# Antibody mutations at the interface with a GspE N-terminal domain protein

The target is a type II secretion system protein GspE N-terminal domain-containing protein from Desulfuromonas sp.

Target sequence: MECSRQCLRFGELALKMGYITPEQLSTALARQEQDNRSNHHRVLGLILYDEGWMTTTQIEQVLKGVFLLPEADVSVR

Starting antibody Fv, numbered sequentially along each chain: VH: EVQLVESGGGLVQPGGSLRLSCAASGFTFSDSIMSWVRQAPGKGPEWVANIHEEGDLTHYVDSVKGRFTISRDNAKNSLYLQMNSLRAEDTAVYYCARTEIGSNGFAYWGQGTLVTVSS VL: DIQMTQSPSSLSASVGDRVTVTCRASEFISSFLNWYQQKPGKAPKVLIYAASKLQSGVPSRFSGSGSGTDFTLTISSLQPEDFATYYCQQARNRPYTFGQGTKLEIK

In silico complex, binder last:
Amino acid sequence: MECSRQCLRFGELALKMGYITPEQLSTALARQEQDNRSNHHRVLGLILYDEGWMTTTQIEQVLKGVFLLPEADVSVR
Amino acid sequence: EVQLVESGGGLVQPGGSLRLSCAASGFTFSDSIMSWVRQAPGKGPEWVANIHEEGDLTHYVDSVKGRFTISRDNAKNSLYLQMNSLRAEDTAVYYCARTEIGSNGFAYWGQGTLVTVSS
Amino acid sequence: DIQMTQSPSSLSASVGDRVTVTCRASEFISSFLNWYQQKPGKAPKVLIYAASKLQSGVPSRFSGSGSGTDFTLTISSLQPEDFATYYCQQARNRPYTFGQGTKLEIK
Repeated sequence: MECSRQCLRFGELALKMGYITPEQLSTALARQEQDNRSNHHRVLGLILYDEGWMTTTQIEQVLKGVFLLPEADVSVR
Repeated sequence: EVQLVESGGGLVQPGGSLRLSCAASGFTFSDSIMSWVRQAPGKGPEWVANIHEEGDLTHYVDSVKGRFTISRDNAKNSLYLQMNSLRAEDTAVYYCARTEIGSNGFAYWGQGTLVTVSS
Repeated sequence: DIQMTQSPSSLSASVGDRVTVTCRASEFISSFLNWYQQKPGKAPKVLIYAASKLQSGVPSRFSGSGSGTDFTLTISSLQPEDFATYYCQQARNRPYTFGQGTKLEIK
């Protein structure tokens, strides 16, 4: 539950793009939480790479999607 | 067609060294995680080590840490295993295998090369 | 390390039989399990990945089931070419460990 907002956006997009399964995502998030409790912080993408669940190319594609997603529903109210 | 061809096995004394090679073709080697998997006579396979596609990340089974070094040369489509301080329990057929992204299973294997460590 | 225990160690069956092989993990591995077939003198060949997903090119008579610690490989109608040793392999944690194998002999 300590995954940052950007971490959750990365995980959700990786799942939607079909690069990981829900089971892989939940396992990686649990490992990140275990790392955080041990004060050995790893970003989600590094965990997924280390486990052999994503390639560097797939991680780059997801990162592009996260940074390039439009702020289309930003209210001008 | 995916092909993996191992070489470099042989008979060696305990404490000796060997360097195994694996020539890869039929796929983009530089996009693939590669593993060495060994199989002792009458036993199941044992994963030994892997190396990520850029060579930047490696992992080993504890029994070989400090003695074995996995490496790759993407320009030559080649995978290597440097084995030092060999022990009798290292006797096995050594396979080069492509590690499948996601499943961490091994869909492609070479024919294997035999390493015998004996006095 | 996660130990993988297969049952039975060997069995004999006739062509056309339904054959079941089991694999048990020493701790929970979710569905991170692969199944292999190995014939004498050959490298293993993956049959099933992620516990239940059929590898491309593998006949549909092979199926896998299970989650957690208990897993089953089933051959629904045994063929002569299925004579082999079968291994399970966990892929949840390094080192990725294999079972000791189940030798299938065809009468």

All structures and binding changes described here are a computational model's predictions, not observations.

## The loops facing target Tyr49 to Trp53

What happens when VH His52Gln is paired with VL Ser30Asn? The histidine, in CDR-H2, rests against target Tyr49 and Asp50, and the serine, in CDR-L1, hydrogen-bonds to target Glu23. Predicted affinity decreases, so the starting design remains the incumbent. The candidate cannot be placed reliably on the target, leaving the cause open.

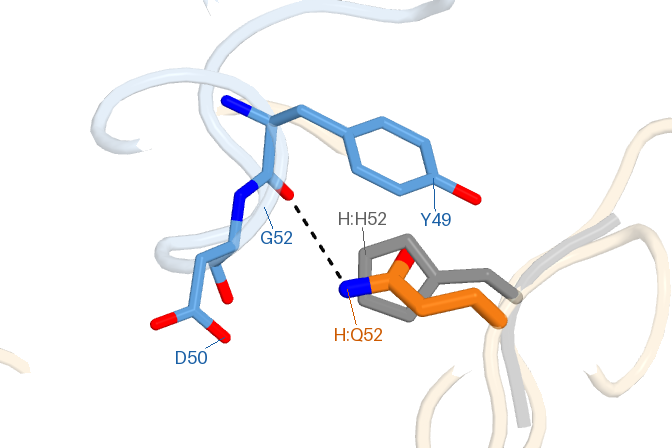
VH His52Gln near Tyr49, Asp50 and Gly52, with the old side chain gray, the new one orange and target residues blue. The close-ups each come from a single predicted structure, whose polar contacts are dashed; the text goes by what most predictions agree on, which may be fewer bonds.

How does VH Gly102Tyr fare with VL Tyr96Val? The CDR-H3 glycine uses its backbone to hydrogen-bond to target Gln24, Gly52 and Trp53, while the CDR-L3 tyrosine just grazes target Glu51. This candidate ranks lower, and its position is too uncertain to show which mutation matters.

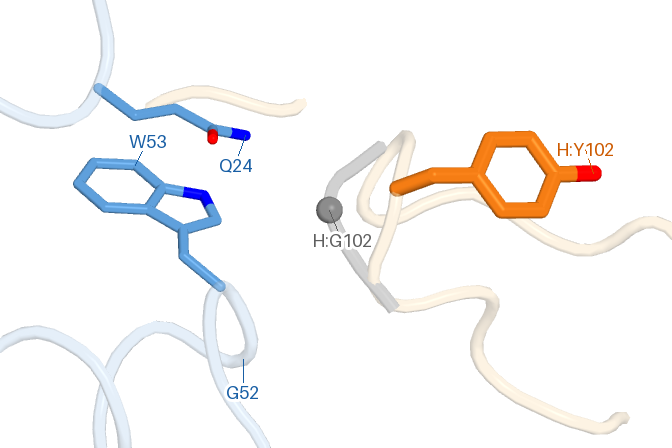
VH Gly102Tyr, overlaid on the incumbent's pose, near target Gln24, Gly52 and Trp53.

What about VH Leu57Thr with VL Tyr96Phe? The CDR-H2 leucine lies against target Tyr49 and Asp50, and the tyrosine skims Glu51. The pair is predicted to be harmful. No dependable structure emerges, though threonine offers less nonpolar surface and phenylalanine lacks tyrosine's hydroxyl.

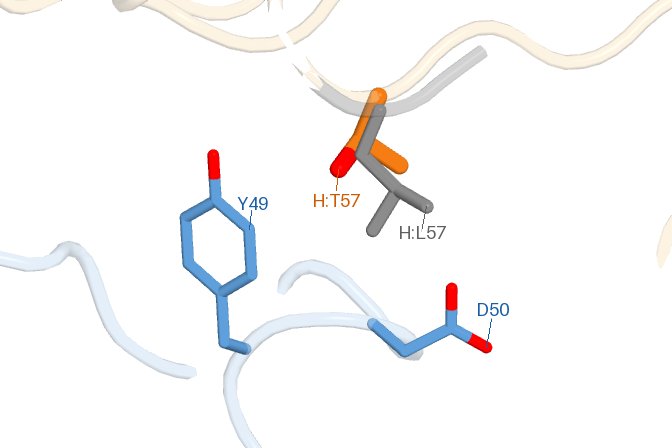
VH Leu57Thr beside target Tyr49 and Asp50.

Suppose VH His52Arg joins VL Phe32Leu? The histidine meets target Tyr49 and Asp50, and the CDR-L1 phenylalanine covers target Glu23, Gln24 and Trp53. The candidate is predicted to bind worse. Its placement is unclear, but leucine may be a poor substitute for that broad ring.

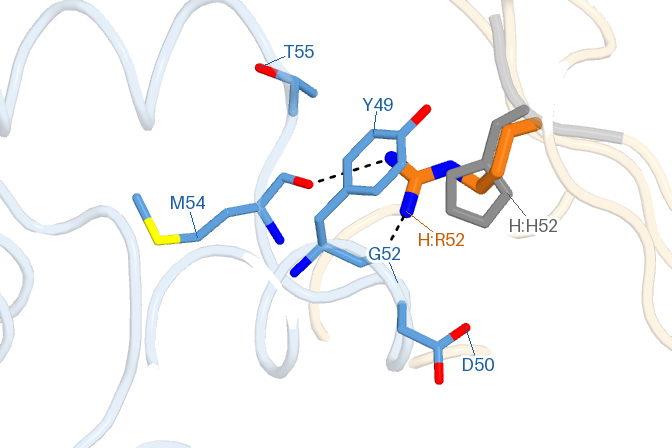
VH His52Arg near target Tyr49, Asp50 and Met54.

What follows from VH Glu54Asp and VL Arg94Val? The glutamate only brushes target Thr56, whereas the CDR-L3 arginine forms salt bridges with target Asp50 and Glu51 and bonds to the Asp50 backbone. The result is a predicted loss. The geometry is unresolved, but valine's side chain could supply neither the charge nor the hydrogen bond.

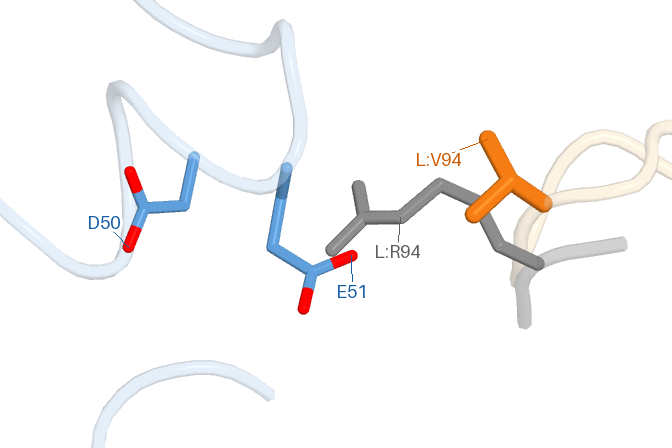
VL Arg94Val facing target Asp50 and Glu51.

How do VH His52Arg and VH Gly102Arg do together? They replace the histidine against target Tyr49 and Asp50 and the glycine bonded to Gln24, Gly52 and Trp53. This candidate ranks below the starting design, with no trustworthy structure to explain why.

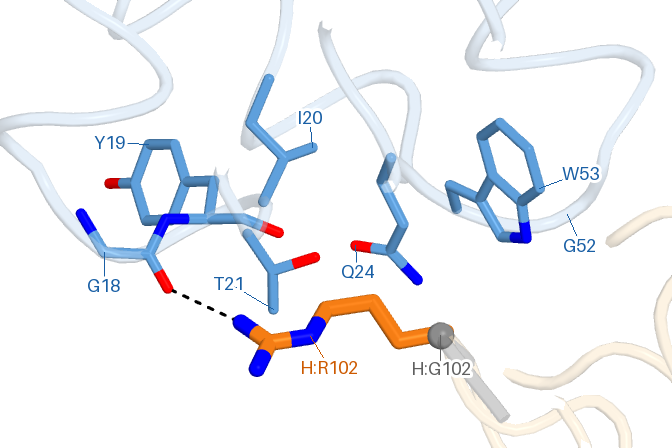
VH Gly102Arg near target Gly18, Ile20, Gln24 and Trp53.

## The light chain and target Glu23 to Arg31

What if VH His52Gln accompanies VL Arg92Tyr? The histidine sits against target Tyr49 and Asp50. The CDR-L3 arginine bonds through its backbone to target Arg31, but also brings two positive charges close together.

Predicted affinity increases, and both mutations enter the incumbent. VH Gln52 stays against target Tyr49 and hydrogen-bonds to its backbone. VL Tyr92 keeps the Arg31 bond and settles against target Thr27, as does VL Phe32, while VL Ser30 loses its bond to Glu23. Relief of repulsion plausibly helps, though neither mutation is tested alone.

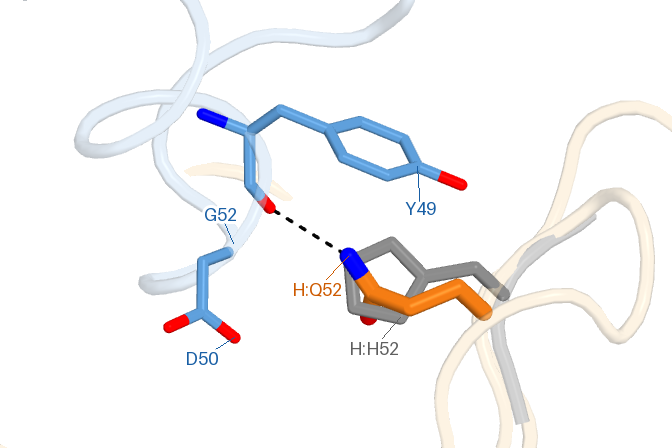
VH His52Gln beside target Tyr49, Asp50 and Gly52.

What does this incumbent make of VH Gly102Arg with VL Phe32Ala? The glycine's backbone bonds to target Gln24 and Gly52, and the phenylalanine spans target Glu23, Gln24, Thr27 and Trp53. Predicted affinity decreases sharply. The model finds no convincing arrangement, but alanine would likely leave much of that surface uncovered.

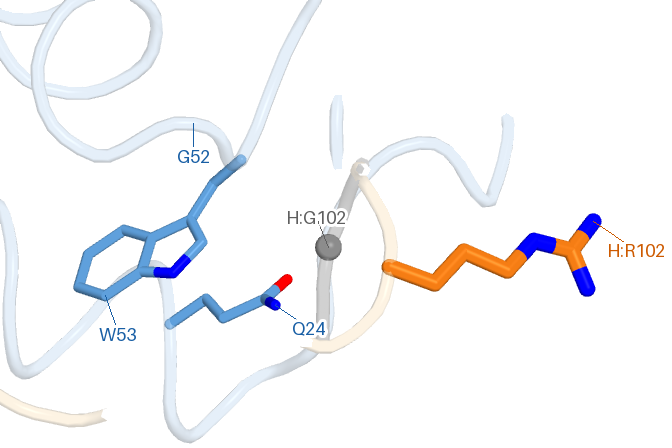
VH Gly102Arg, superimposed on the incumbent's pose, near target Gln24, Gly52 and Trp53.

What is the effect of VL Asn93Pro and VL Tyr96Pro? These CDR-L3 residues make only glancing contact with target Arg31 and Glu51, respectively. The candidate ranks far lower and cannot be positioned with confidence. Proline restricts the backbone and removes its amide hydrogen, so the pair may distort the loop.

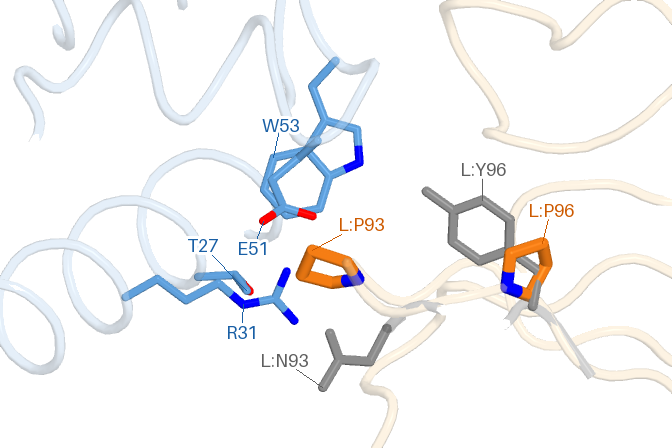
VL Asn93Pro and Tyr96Pro, laid onto the incumbent's pose, near target Arg31 and Glu51.

## Around target Trp53 to Thr57

Where does VH Glu53Asp with VH Gly102Arg land? The CDR-H2 glutamate lightly touches target Tyr49, Thr55 and Thr56, and the glycine bonds to Gln24 and Gly52.

It gives a predicted gain and becomes the incumbent. VH Asp53 nestles against target Thr55 and Thr56, bonding to the latter's side chain and backbone, probably because its shorter reach suits them. VH Arg102 keeps the Gln24 bond and exchanges the one to Gly52 for one to the target Gly18 backbone.

Nearby, VH Asp31 bonds to target Thr57, VH Ile33 meets Thr55, and VH Gln52 bonds to the Met54 backbone, while VH Ile101 leaves Gly52, Met54 and Thr55. VH Arg102 also appeared in lower-ranked candidates, so its value may depend on its partners.

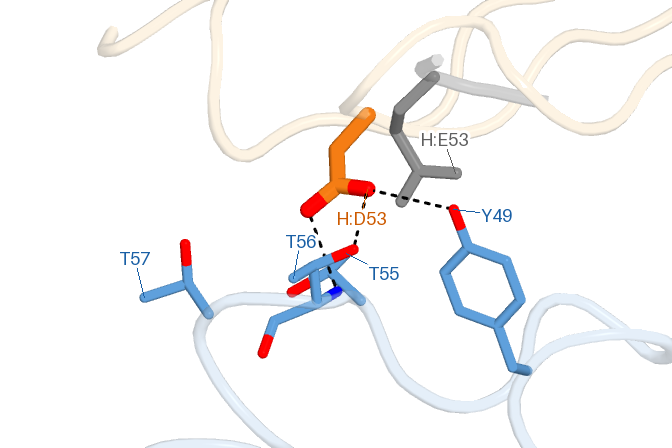
VH Glu53Asp near target Tyr49, Thr55, Thr56 and Thr57.

What comes of VH Asp53Glu with VL Tyr92Asn? The aspartate bonds to target Thr56, and the tyrosine lies against Thr27 with its backbone bonded to Arg31. The candidate is predicted to bind far worse. No reliable structure results, but a longer acid and a missing ring could each undo a close fit.

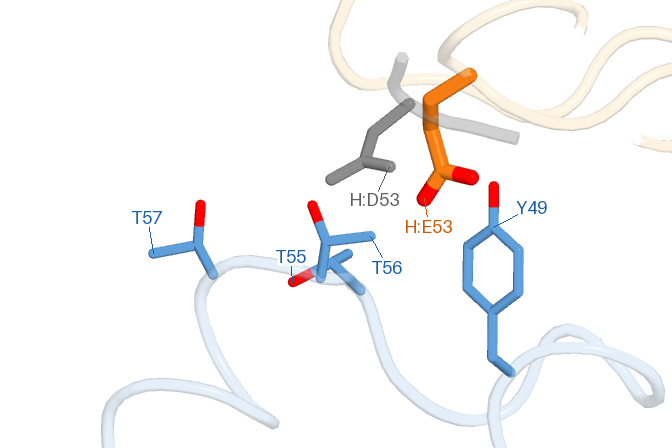
VH Asp53Glu beside target Thr55, Thr56 and Thr57.

And VL Phe32Leu with VL Asn93Ser? The phenylalanine covers target Glu23, Gln24, Thr27 and Trp53, and the asparagine now hydrogen-bonds to Arg31. The predicted loss is large. Of those partners, the leucine retains only Trp53, and the serine scarcely reaches Arg31. Both side chains seem too small, and a new contact between VH Arg102 and target Thr21 does not compensate.

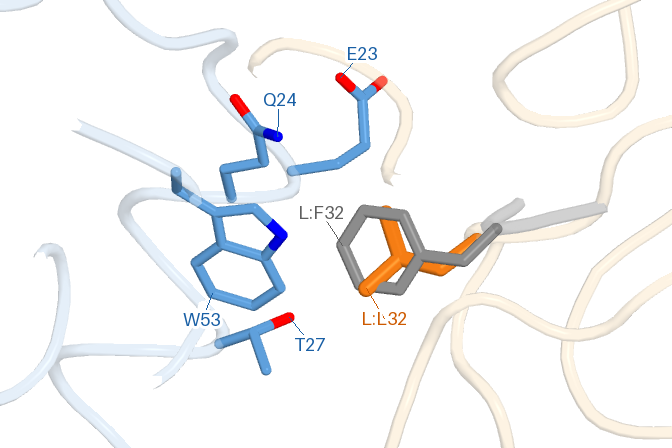
VL Phe32Leu near target Glu23, Gln24, Thr27 and Trp53.

How do VH Glu54His and VH Ile101Ser compare with the incumbent? The glutamate touches target Thr56 and lies near the similarly charged Glu60. The CDR-H3 isoleucine contacts target Trp53 and bonds through its backbone to Gln24.

Predicted affinity increases greatly, and both mutations are carried forward. VH His54 keeps the Thr56 contact without the repulsion, and VH Ser101 preserves the isoleucine's contacts, although VH Asp56 no longer leans on target Tyr49. Removing the negative charge is a plausible explanation, but the smaller, polar serine may contribute too.

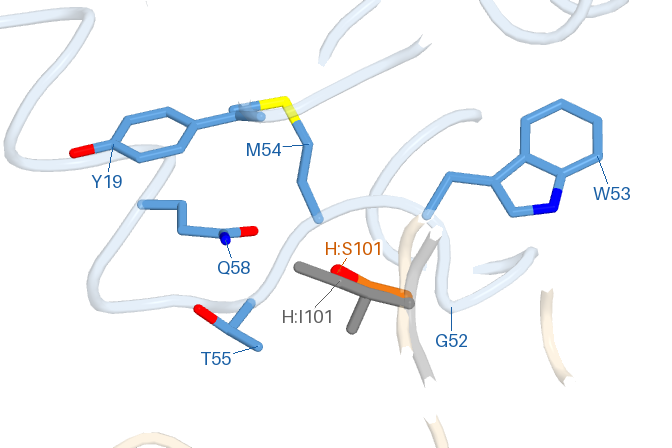
VH Ile101Ser near target Gly52, Trp53, Met54 and Thr55.

## Polar contacts across the site

What happens with VH Asp56Ser and VL Ser30Asn? The CDR-H2 aspartate hydrogen-bonds to target Tyr49, and the serine hardly touches Glu23. The pair is predicted to be harmless but no better, so the incumbent stays. VH Ser56 keeps the bond, suggesting that it needs no charge. VL Asn30 meets target Glu23 and bonds to Thr27 without evident benefit.

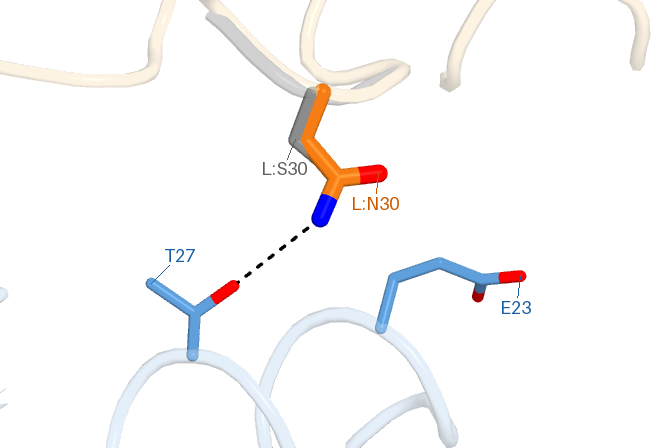
VL Ser30Asn beside target Glu23 and Thr27.

What about VH Asp53Pro with VH Leu57Arg? The aspartate bonds to target Thr56 and the Thr57 backbone, and the leucine rests on Tyr49 and Asp50. This candidate ranks far lower.

The proline touches target Tyr49 instead of the threonines, and the arginine leaves Tyr49 and forms a salt bridge with Asp50. VH Ile33 loses target Thr55, and VH Gln52 its Met54 bond. The salt bridge and a new bond from VH His54 to target Thr56 apparently cannot replace that network.

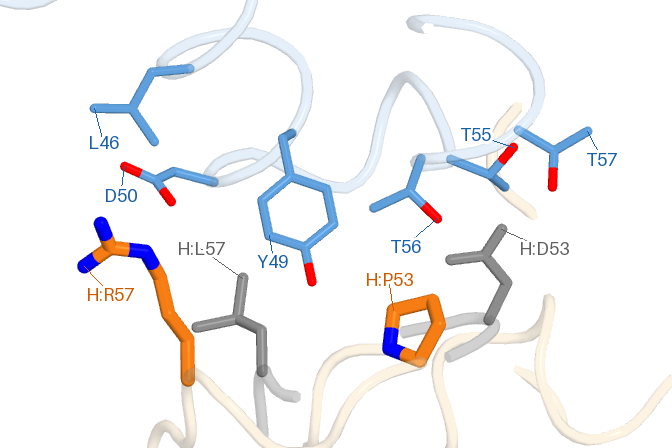
VH Asp53Pro and Leu57Arg near target Tyr49, Asp50, Thr55 and Thr56.

How does VH Ser101Asn fare with VL Arg94Ala? The serine contacts target Gln24 and Trp53, and the arginine bonds to the Asp50 backbone. Predicted affinity falls steeply. The asparagine keeps the serine's contacts and adds a bond to the target Gly52 backbone, but the alanine makes no lasting contact. Losing the arginine is the likelier cause, given the earlier result with valine.

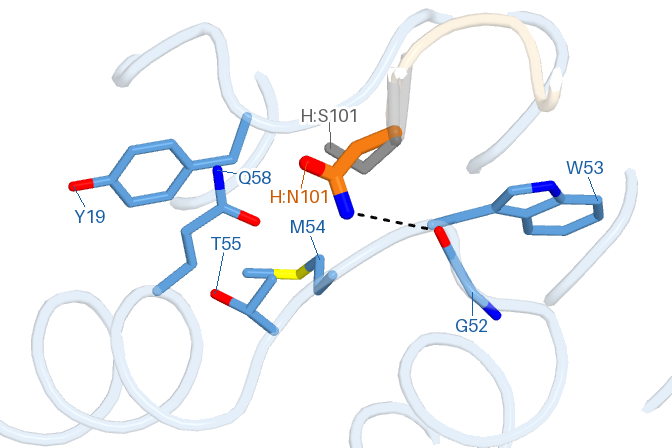
VH Ser101Asn near target Gly52, Trp53 and Met54.

What if VH Asn104Thr is combined with VL Ser30Asn? The CDR-H3 asparagine bonds to the target Glu51 backbone, and the serine grazes Glu23. Predicted affinity is about unchanged, and neither mutation is kept. The threonine bonds to target Trp53 instead, perhaps an even trade, and VL Asn30 again reaches Thr27.

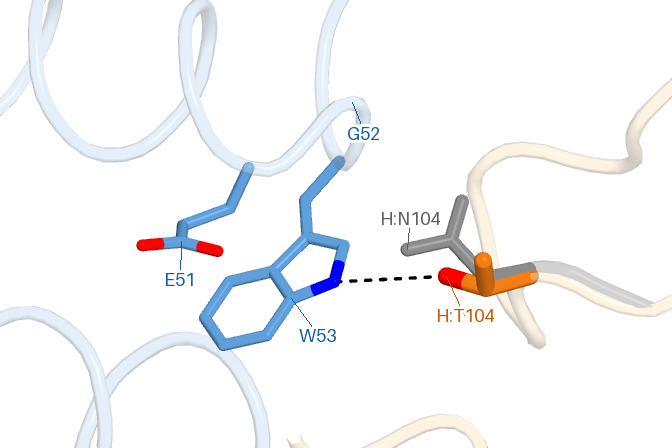
VH Asn104Thr beside target Glu51, Gly52 and Trp53.

What do VH Gln52Ile and VL Tyr96Pro bring? The glutamine bonds to the backbone at target Tyr49 and Met54, and the tyrosine now bonds to the Glu51 backbone. The pair is predicted to be very harmful. Its placement is uncertain, but neither new side chain can form hydrogen bonds.

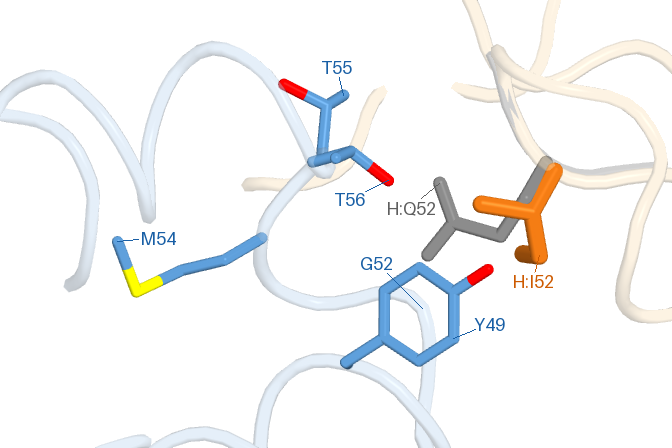
VH Gln52Ile near target Tyr49, Gly52 and Met54.

## The interface as a whole

The best design carries VH His52Gln, Glu53Asp, Glu54His, Ile101Ser and Gly102Arg, plus VL Arg92Tyr. It has a confidently modelled interface and is predicted to bind far better than the start.

Its sequence: VH: EVQLVESGGGLVQPGGSLRLSCAASGFTFSDSIMSWVRQAPGKGPEWVANIQDHGDLTHYVDSVKGRFTISRDNAKNSLYLQMNSLRAEDTAVYYCARTESRSNGFAYWGQGTLVTVSS VL: DIQMTQSPSSLSASVGDRVTVTCRASEFISSFLNWYQQKPGKAPKVLIYAASKLQSGVPSRFSGSGSGTDFTLTISSLQPEDFATYYCQQAYNRPYTFGQGTKLEIK

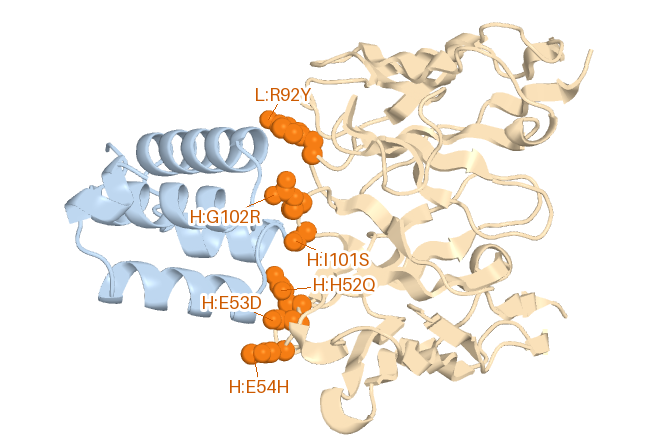
The final complex, with the target pale blue, the binder pale orange and side chains that differ from the start as orange spheres.

The predictions favor polar side chains that reach the target's exposed backbone: glutamine at VH 52 for Tyr49 and Met54, a short aspartate at VH 53 for Thr56 and Thr57, arginine at VL 94 for Asp50, and tyrosine at VL 96 for Glu51. In CDR-H3, VH Ser101 and Arg102 hold target Gln24, with the arginine also reaching the Gly18 and Ile20 backbone.

They also favor aromatic rings at VL 32 and 92 over target Thr27 and its neighbours, asparagine at VL 93 for Arg31, and leucine at VH 57 against Tyr49. VH 56, VH 104 and VL 30 appear to tolerate the small polar swaps tried.

The predictions disfavor like charges near target Arg31 and Glu60, prolines in CDR-H2 or CDR-L3, and smaller side chains at VL 32 or 94. Because the mutations come in pairs, each of these preferences remains an inference.